Biochemist: The target is a stress-response A/B barrel domain-containing protein from Sulfoacidibacillus, with this sequence: MVEHVVLIKWKADVSEAEKQHLLESLKALRDQIEGIQELRVGHNFSARSLGYDAGLVVTFADVESLSSYGPHPLHQKVAVRLNQAADLLALDFHPL

The starting antibody Fv, numbered sequentially along each chain, is: VH: QVQLQQSGPGLVKPSGTLSLTCAVSGASSNVEAVQSWVRQSPGRGLEWIGGIYGNLVTLYSPSLKSRVTMSVDQPKNQFSLHLTSVTAADTAVYYCARTEVGGDYWGQGTLVTVSS VL: DIQLTQSPSSLSVSVGDRVTITCRASQAIKQALAWYQQKPGKAPKLLLYAADELQSGVPSRFSGSGSGTDFTLTISSLQPEDFATYYCQHVGKLYFFGGGTKVEIK

Backbone model:
């Protein structure tokens, strides 16, 4: 089991509409890409986040499923716009 | 600007090992890149050989899996192809490629001829 | 394994023509399909990904459509620099290329 975590820090000139659109586009990937066991995305409400505004958690069965997700064209379609709109920090781990 | 530069011998004897290296320069991100090898021959067109995702996972074409190994030299930012037990059917132009979000980059190509 | 069948294998056209190339997958692949252009002696160049998304720097005369098994690349008005071979590619867990379509000057 692999947990893929992404923290999202919006760039200065990104509209609230674009932020919402991108988060909804990430949420929709659950139904578009095989190998996703769970996908959760949401706004940060904590003050201790070092300026990160949103989070994504994706659960995969194995690292091969993660490796198929990253380059998947439907993920790339969202990722192009997301990287233009935000600074991202990613973490991957096996649950203990 | 990302650039891929290929190196390695263009002539390999039958039953020998084909070895190529791809040097990557100008990459601005260390995340979510796929680095792959593709070959092209007149009889088979473009053929994906294998790919390395983020130094995590290496996947190979099923038809070549028993003879192919790919590796990464992280300090040099290079990745390599090794294809064993070559025959004339392995004569092709070999390309390395790097795919990342918003980017698709290819090496210049190396003609490898398998001949005695 | 997924097999991609391109048609036609070649065509002769003139500058300004509308060009349509098809790619058929042996099973449904949703929109996980890319299109490449290749000129002699050069590496392939990505034109479209996710069936219909234009790669940065690619002219808008190129467009793609399709979902499932049947995909189309269209060049709305062929330019002199568009004479090349075009390949479709499925991008999933493994990667597969079509056989190519050569677009030649009439």
């Amino acid at each position: 089991m692999v947990e893929h975590v992404v923290l999202i820090k919006w760039k200065a000139d990104v509209s609230e509409a674009e932020k919402q659109h991108l988060l909804e586009s990430l949420k929709a990937l659950r139904d578009q890409i095989e190998g996703i066991q769970e996908l959760r995305v949401g706004h940060n409400f904590s003050a201790r986040s070092l300026g990160y505004d949103a989070g994504l958690v994706v659960t995969f069965a194995d690292v091969e499923s993660l490796s198929s997700y990253g380059p998947h064209p439907l993920h790339q379609k969202v990722a192009v716009r997301l990287n233009q709109a935000a600074d991202l920090l990613a973490l991957d781990f096996h649950p203990l | 600007q990302v650039q891929l530069q290929q190196s390695g011998p263009g002539l390999v004897k039958p039953s020998g090992t084909l070895s190529l290296t791809c040097a990557v320069s100008g990459a601005s991100s260390n995340v979510e890149a796929v680095q792959s090898w593709v070959r092209q021959s007149p009889g088979r067109g473009l053929e994906w050989i294998g790919g390395i995702y983020g130094n995590l996972v290496t996947l190979y074409s099923p038809s070549l899996k028993s003879r192919v190994t790919m590796s990464v030299d992280q300090p040099k930012n290079q990745f390599s192809l090794h294809l064993t037990s070559v025959t004339a059917a392995d004569t092709a132009v070999y390309y390395c490629a790097r795919t990342e979000v918003g980017g698709d980059y290819w090496g210049q190509g190396t003609l490898v001829t398998v001949s005695s | 394994d997924i097999q991609l069948t391109q048609s036609p294998s070649s065509l002769s056209v003139s500058v300004g023509d509308r060009v349509t190339i098809t790619c058929r997958a042996s099973q449904a692949i949703k929109q996980a399909l890319a299109w490449y252009q290749q000129k002699p002696g050069k590496a392939p160049k990505l034109l479209l990904y996710a069936a219909d998304e234009l790669q940065s720097g690619v002219p808008s005369r190129f467009s793609g459509s399709g979902s499932g098994t049947d995909f189309t690349l269209t060049i709305s008005s062929l330019q002199p620099e568009d004479f090349a071979t075009y390949y479709c590619q499925h991008v999933g867990k493994l990667y597969f290329f079509g056989g190519g379509t050569k677009v030649e000057i009439k």

Structural biologist: All the structures and effects we discuss are computed predictions, with no binding measurements behind them.

Biochemist: What does heavy-chain Thr99Ala do?

Structural biologist: This threonine in CDR-H3 only grazes target Gln76. Predicted affinity is about the same as for the starting design, which remains our reference. Alanine makes no lasting contact with the target, so the threonine's hydroxyl and methyl groups probably contribute little.

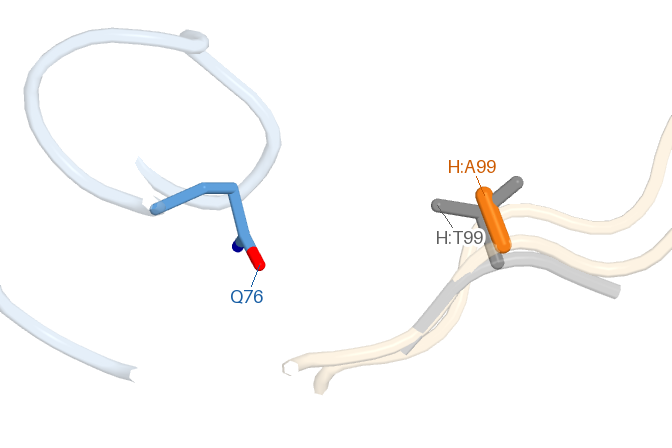
Heavy-chain Thr99Ala beside target Gln76, with the old side chain in gray, the new one in orange and the target in blue. Each close-up shows one of several predicted models, with close polar atoms joined by dashes; the text counts only contacts that most of the models share.

Biochemist: What about light-chain Glu53Pro?

Structural biologist: The glutamate, in CDR-L2, lies against target Lys77 and forms a salt bridge with it. The mutant comes out behind in the prediction. Proline still touches the lysine but cannot pair with its charge, and a new bridge from light-chain Asp52 to that lysine apparently does not compensate. The cost could come from the lost charge or from proline's constraint on the backbone.

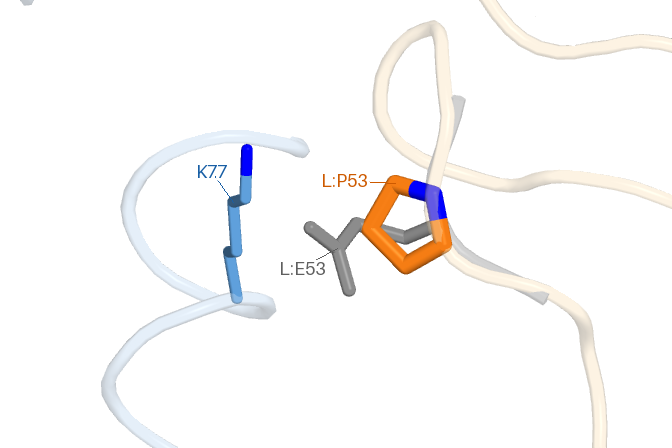
Light-chain Glu53Pro with target Lys77.

Biochemist: And leucine back in CDR-H3, heavy-chain Thr99Leu?

Structural biologist: Again we replace the threonine that brushes target Gln76, and the prediction hardly moves. Leucine finds no steady contact, although the bridge from light-chain Asp52 to target Lys77 appears. With both a smaller and a larger residue tolerated, this position seems peripheral. Threonine stays.

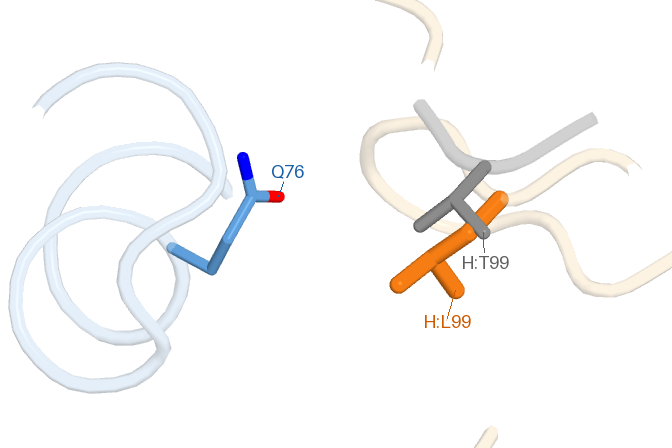
Heavy-chain Thr99Leu near target Gln76.

Biochemist: How does heavy-chain Leu56Phe fare?

Structural biologist: This CDR-H2 leucine just reaches target Leu66. The mutant is predicted to bind about as well as the reference and is not kept. The larger ring does settle against target Leu66, but that added hydrophobic contact seems to count for little.

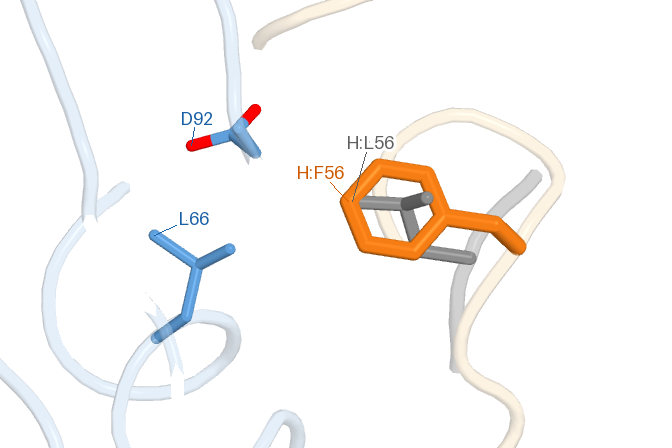
Heavy-chain Leu56Phe with target Leu66 and Asp92.

Biochemist: What happens with light-chain Val91Ile?

Structural biologist: The valine, in CDR-L3, rests on target Pro73. Predicted affinity is essentially unchanged, so valine stays. Isoleucine keeps that contact, while light-chain Tyr49 loses touch with target Lys77. Both branched hydrocarbon side chains plausibly suit the nonpolar proline ring, with no evident benefit from the extra carbon.

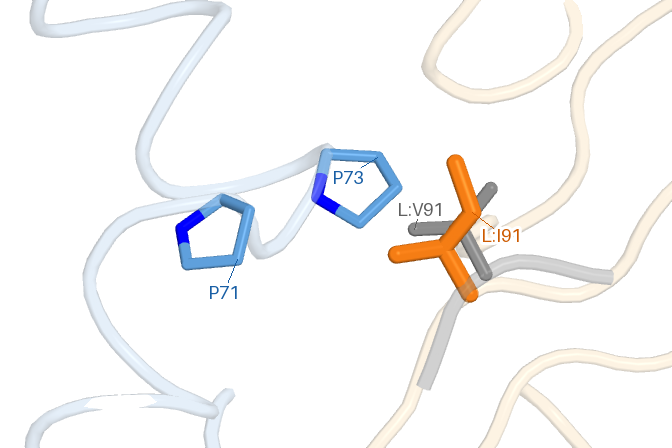
Light-chain Val91Ile beside target Pro71 and Pro73.

Biochemist: And light-chain Lys93Tyr, in the same loop?

Structural biologist: Here the lysine has only glancing contact with target Glu64 and Ser68. The mutant comes out level in the prediction and is set aside. Tyrosine lies against target Glu64. Among other shifts, heavy-chain Leu56 replaces heavy-chain Tyr53 against target Leu66, and heavy-chain Val57 leaves target Ser67. The gains and losses may cancel.

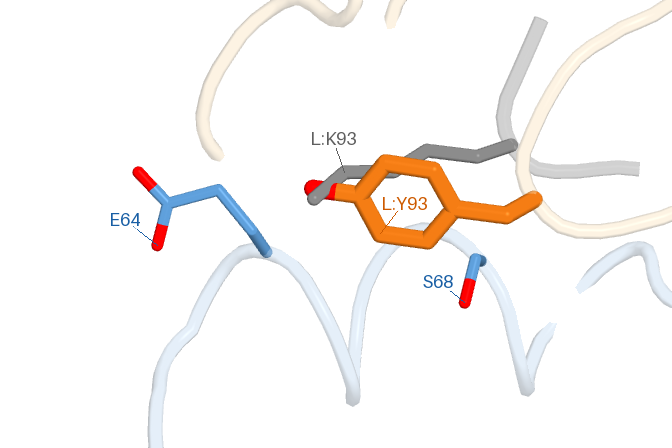
Light-chain Lys93Tyr with target Glu64 and Ser68.

Biochemist: What does heavy-chain Tyr53Leu change?

Structural biologist: That CDR-H2 tyrosine spreads across target Leu66, Ser67, Gly70 and Pro71. The substitution is predicted to weaken binding. Leucine covers a smaller patch, target Ser67 and Ser68, which suggests that a broad aromatic ring fits this surface better than a branched aliphatic group.

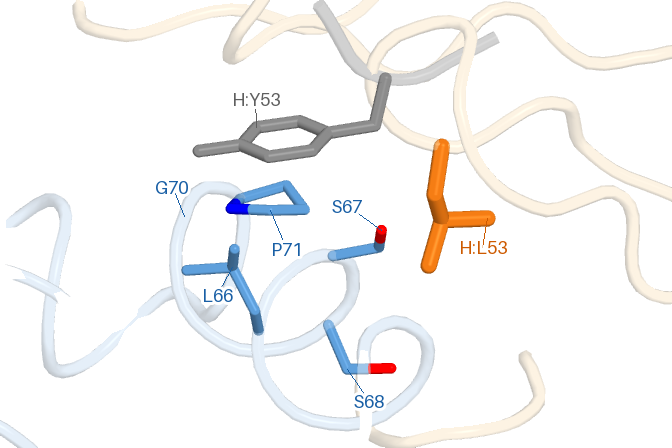
Heavy-chain Tyr53Leu with target Leu66, Ser67, Ser68, Gly70 and Pro71.

Biochemist: How about heavy-chain Leu59Gly?

Structural biologist: The leucine, also in CDR-H2, lightly touches target Glu64 and Ser67. Predicted affinity decreases. Glycine has no steady contact, heavy-chain Val57 loses target Val63 and Glu64, and heavy-chain Tyr53 loses target Pro71, though heavy-chain Thr58 picks up target Ser67. Leucine may help position its neighbours in a way that flexible glycine cannot.

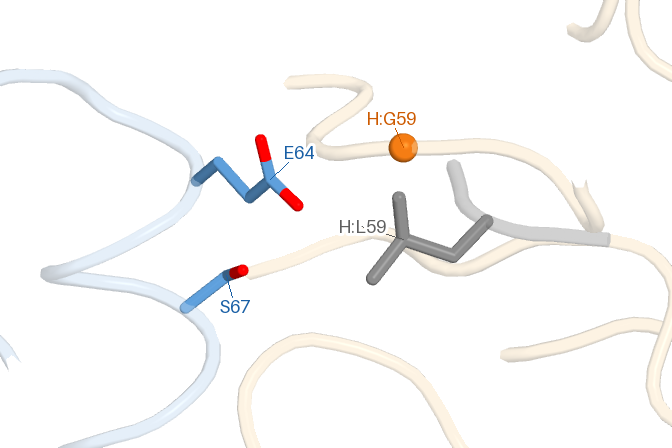
Heavy-chain Leu59Gly near target Glu64 and Ser67.

Biochemist: And heavy-chain Leu56Ile?

Structural biologist: This is the leucine that skims target Leu66, and replacing it makes no appreciable difference to predicted affinity. Isoleucine holds no contact with the target. Since neither more contact with phenylalanine nor less with isoleucine matters much, the position looks permissive. The starting design is still the reference.

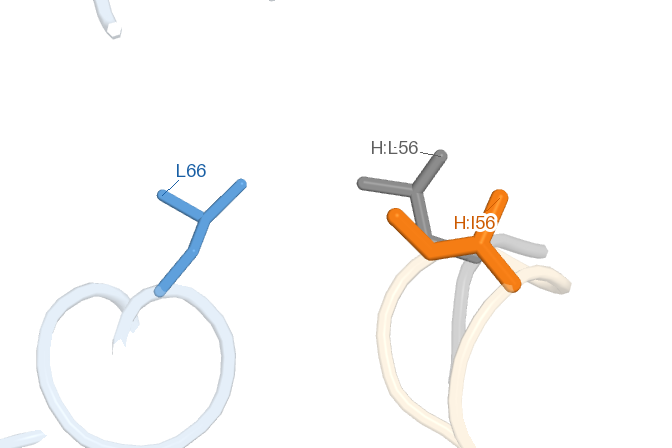
Heavy-chain Leu56Ile beside target Leu66.

Biochemist: What comes of heavy-chain Gly54Pro?

Structural biologist: This CDR-H2 glycine has no consistent contact with the target. The mutant comes out ahead in the prediction and becomes the reference. Proline nestles against target Pro71, and its backbone hydrogen-bonds to target Ser67. Heavy-chain Tyr53 shifts onto target Ser68, leaving Leu66, Gly70 and Pro71, while heavy-chain Val101 gains target Gln76. Proline probably supplies a nonpolar surface while holding the loop in a suitable shape. Light-chain Asp52 also bridges to target Lys77, but that happens in level and losing mutants too, so it is unlikely to explain the gain.

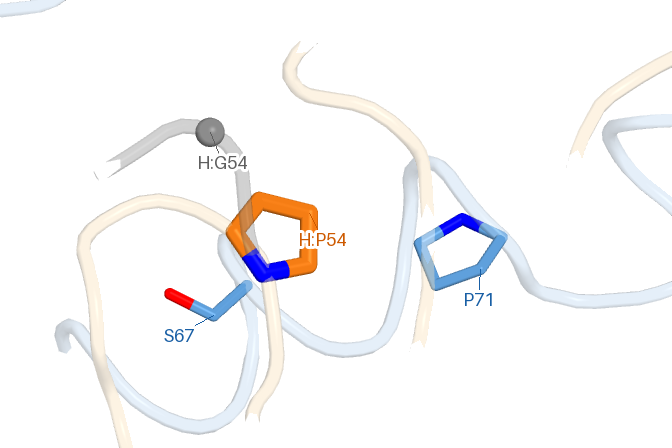
Heavy-chain Gly54Pro with target Ser67 and Pro71.

Biochemist: On that background, what does heavy-chain Gly102Pro do?

Structural biologist: This glycine sits in CDR-H3 without steadily touching the target. Predicted affinity increases, so the reference now carries both prolines. The new proline has no steady contact either. Elsewhere, light-chain Lys30 gains target Gln32 and light-chain Ala50 loses target Lys77. The contacts do not readily explain the result; a stiffer CDR-H3 is one possibility.

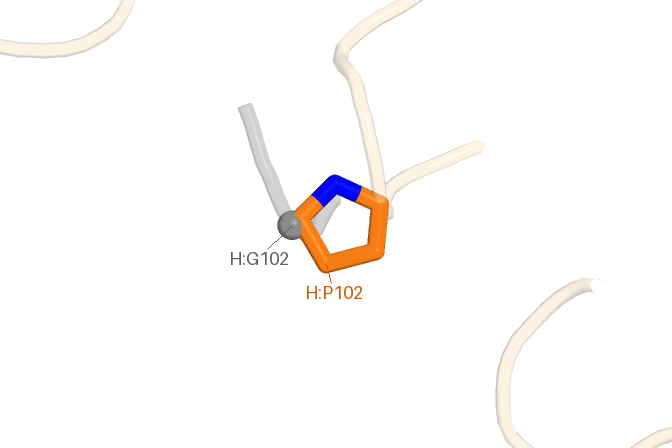
Heavy-chain Gly102Pro, with no target residue near enough to draw.

Biochemist: What does light-chain Lys93Tyr do in this reference?

Structural biologist: The lysine now forms salt bridges with target Asp62 and Glu64 and lies against Glu64 and Ser68. Predicted affinity stays about the same, and lysine is retained. Tyrosine gives up the bridges but preserves the packing, while heavy-chain Val57 gains target Val63. Perhaps packing matters more than charge here, since forming a salt bridge also costs both partners some hydration.

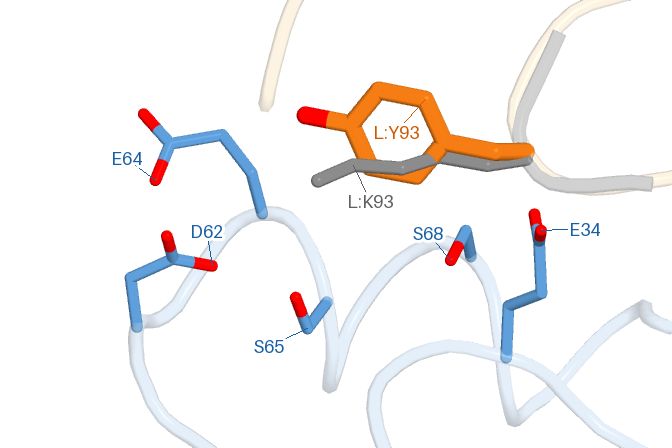
Light-chain Lys93Tyr among target Glu34, Asp62, Glu64, Ser65 and Ser68.

Biochemist: And heavy-chain Pro54Glu?

Structural biologist: That proline provides the contact with target Pro71 and the backbone hydrogen bond to target Ser67. The mutant falls behind in the prediction, so proline stays. Glutamate keeps neither interaction, and heavy-chain Glu32 loses target Gly70, although heavy-chain Tyr53 returns to target Pro71. Glycine and glutamate both trail proline, which points to its compact, rigid ring as the useful feature.

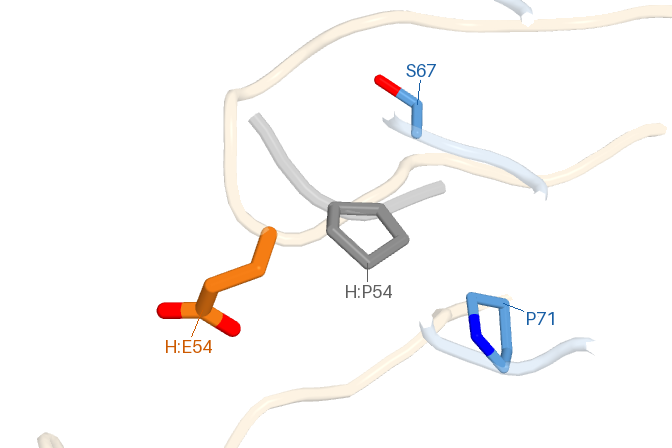
Heavy-chain Pro54Glu beside target Ser67 and Pro71.

Biochemist: How does light-chain Lys30Ser turn out?

Structural biologist: This CDR-L1 lysine leans on target Gln32. The substitution is predicted to strengthen binding and joins the prolines in the reference. Serine keeps the contact, and neighbouring light-chain Gln31 now reaches target Leu74. A short, uncharged side chain may let the loop sit more snugly, though size and charge cannot be separated here.

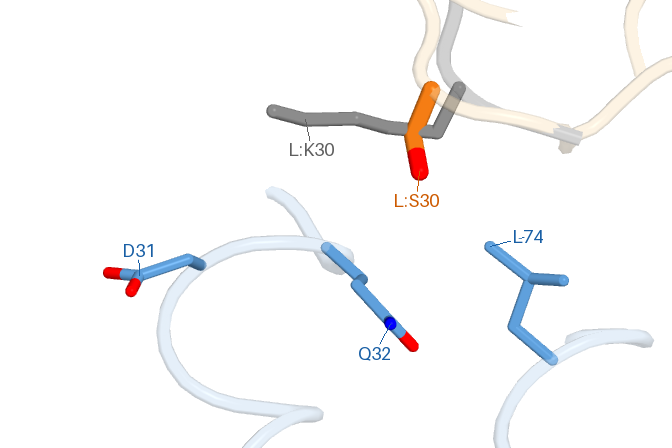
Light-chain Lys30Ser with target Asp31, Gln32 and Leu74.

Biochemist: What about heavy-chain Tyr53Gln?

Structural biologist: In the current reference, the tyrosine covers target Ser67 and Ser68. Predicted affinity decreases sharply. Glutamine touches only Ser67 of that pair, heavy-chain Pro54 loses its hydrogen bond to that serine, and heavy-chain Val57 comes away from target Glu64. The ring seems to support the placement of the surrounding loop as well as making its own contacts.

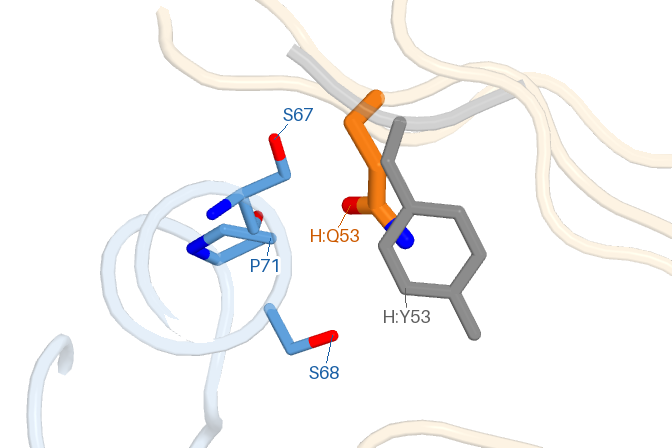
Heavy-chain Tyr53Gln with target Ser67, Ser68 and Pro71.

Biochemist: And heavy-chain Leu59Tyr?

Structural biologist: The leucine now sits against target Glu64. This mutant comes out far behind in the prediction. Tyrosine merely brushes target Glu64 and Ser68. Heavy-chain Asn55 gains a hydrogen bond to target Ser67, but light-chain Ser30, Gln31 and Lys93 lose their interactions with target Gln32, Leu74 and Asp62, respectively. The bulkier ring may tilt the whole Fv. Given the glycine result, this site appears to suit leucine's intermediate size.

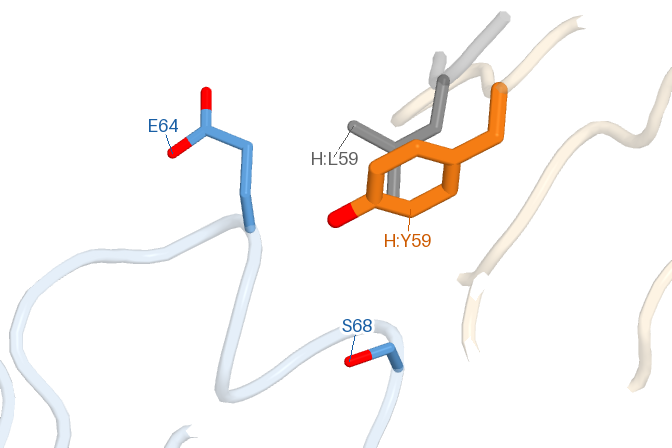
Heavy-chain Leu59Tyr near target Glu64 and Ser68.

Biochemist: What happens with heavy-chain Tyr53Asp?

Structural biologist: We start again from the tyrosine on target Ser67 and Ser68. The substitution is predicted to weaken binding greatly. Aspartate touches and hydrogen-bonds to target Ser67, but heavy-chain Pro54 loses both its hydrogen bond and its contact with target Pro71, and heavy-chain Glu32 leaves target Gly70. Light-chain Tyr49 and Ala50 gain contacts without rescuing it. A short, charged side chain probably cannot support the loop as the ring does.

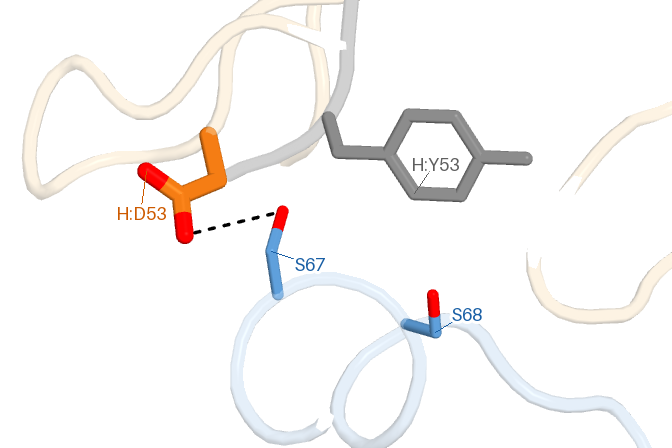
Heavy-chain Tyr53Asp beside target Ser67 and Ser68.

Biochemist: Which design is best overall?

Structural biologist: The one combining heavy-chain Gly54Pro and Gly102Pro with light-chain Lys30Ser. It comes out far ahead of the start in the prediction, and its interface is modelled with confidence. Its sequence is: VH: QVQLQQSGPGLVKPSGTLSLTCAVSGASSNVEAVQSWVRQSPGRGLEWIGGIYPNLVTLYSPSLKSRVTMSVDQPKNQFSLHLTSVTAADTAVYYCARTEVPGDYWGQGTLVTVSS VL: DIQLTQSPSSLSVSVGDRVTITCRASQAISQALAWYQQKPGKAPKLLLYAADELQSGVPSRFSGSGSGTDFTLTISSLQPEDFATYYCQHVGKLYFFGGGTKVEIK

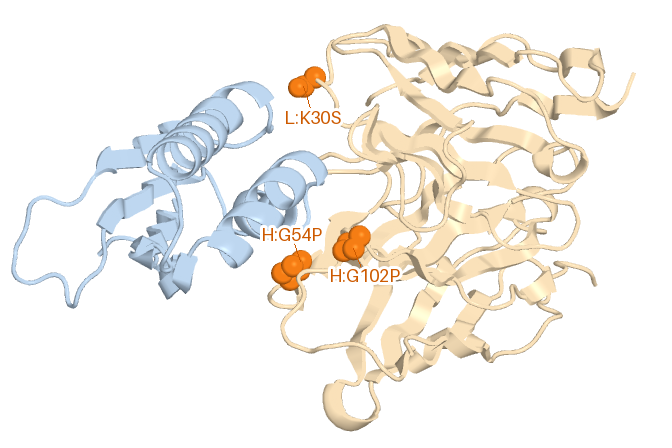
The whole final complex, with the target in pale blue, the binder in pale orange and the side chains that differ from the start as orange spheres.

Biochemist: So what does this target want from a binder?

Structural biologist: The predictions favor a well-supported CDR-H2 against the target stretch from Glu64 to Pro71. That means aromatic heavy-chain Tyr53 over target Ser67 and Ser68, rigid heavy-chain Pro54 against target Pro71 with a backbone hydrogen bond to target Ser67, and medium-sized, aliphatic heavy-chain Leu59 against target Glu64. They also favor proline at heavy-chain position 102, possibly for loop shape.

On the other chain, they favor acidic light-chain Glu53 opposite target Lys77 and small, neutral light-chain Ser30 beside target Gln32. Valine or isoleucine at light-chain position 91 serves against target Pro73, and light-chain position 93 accepts lysine or tyrosine. Heavy-chain positions 56 and 99 are indifferent to the substitutions tried.

The predictions argue against leucine, glutamine or aspartate at heavy-chain position 53, glycine or glutamate at 54, and glycine or tyrosine at 59, as well as proline at light-chain position 53. They also disfavor gaining a single new hydrogen bond at the expense of the contacts that seat the loops on the target.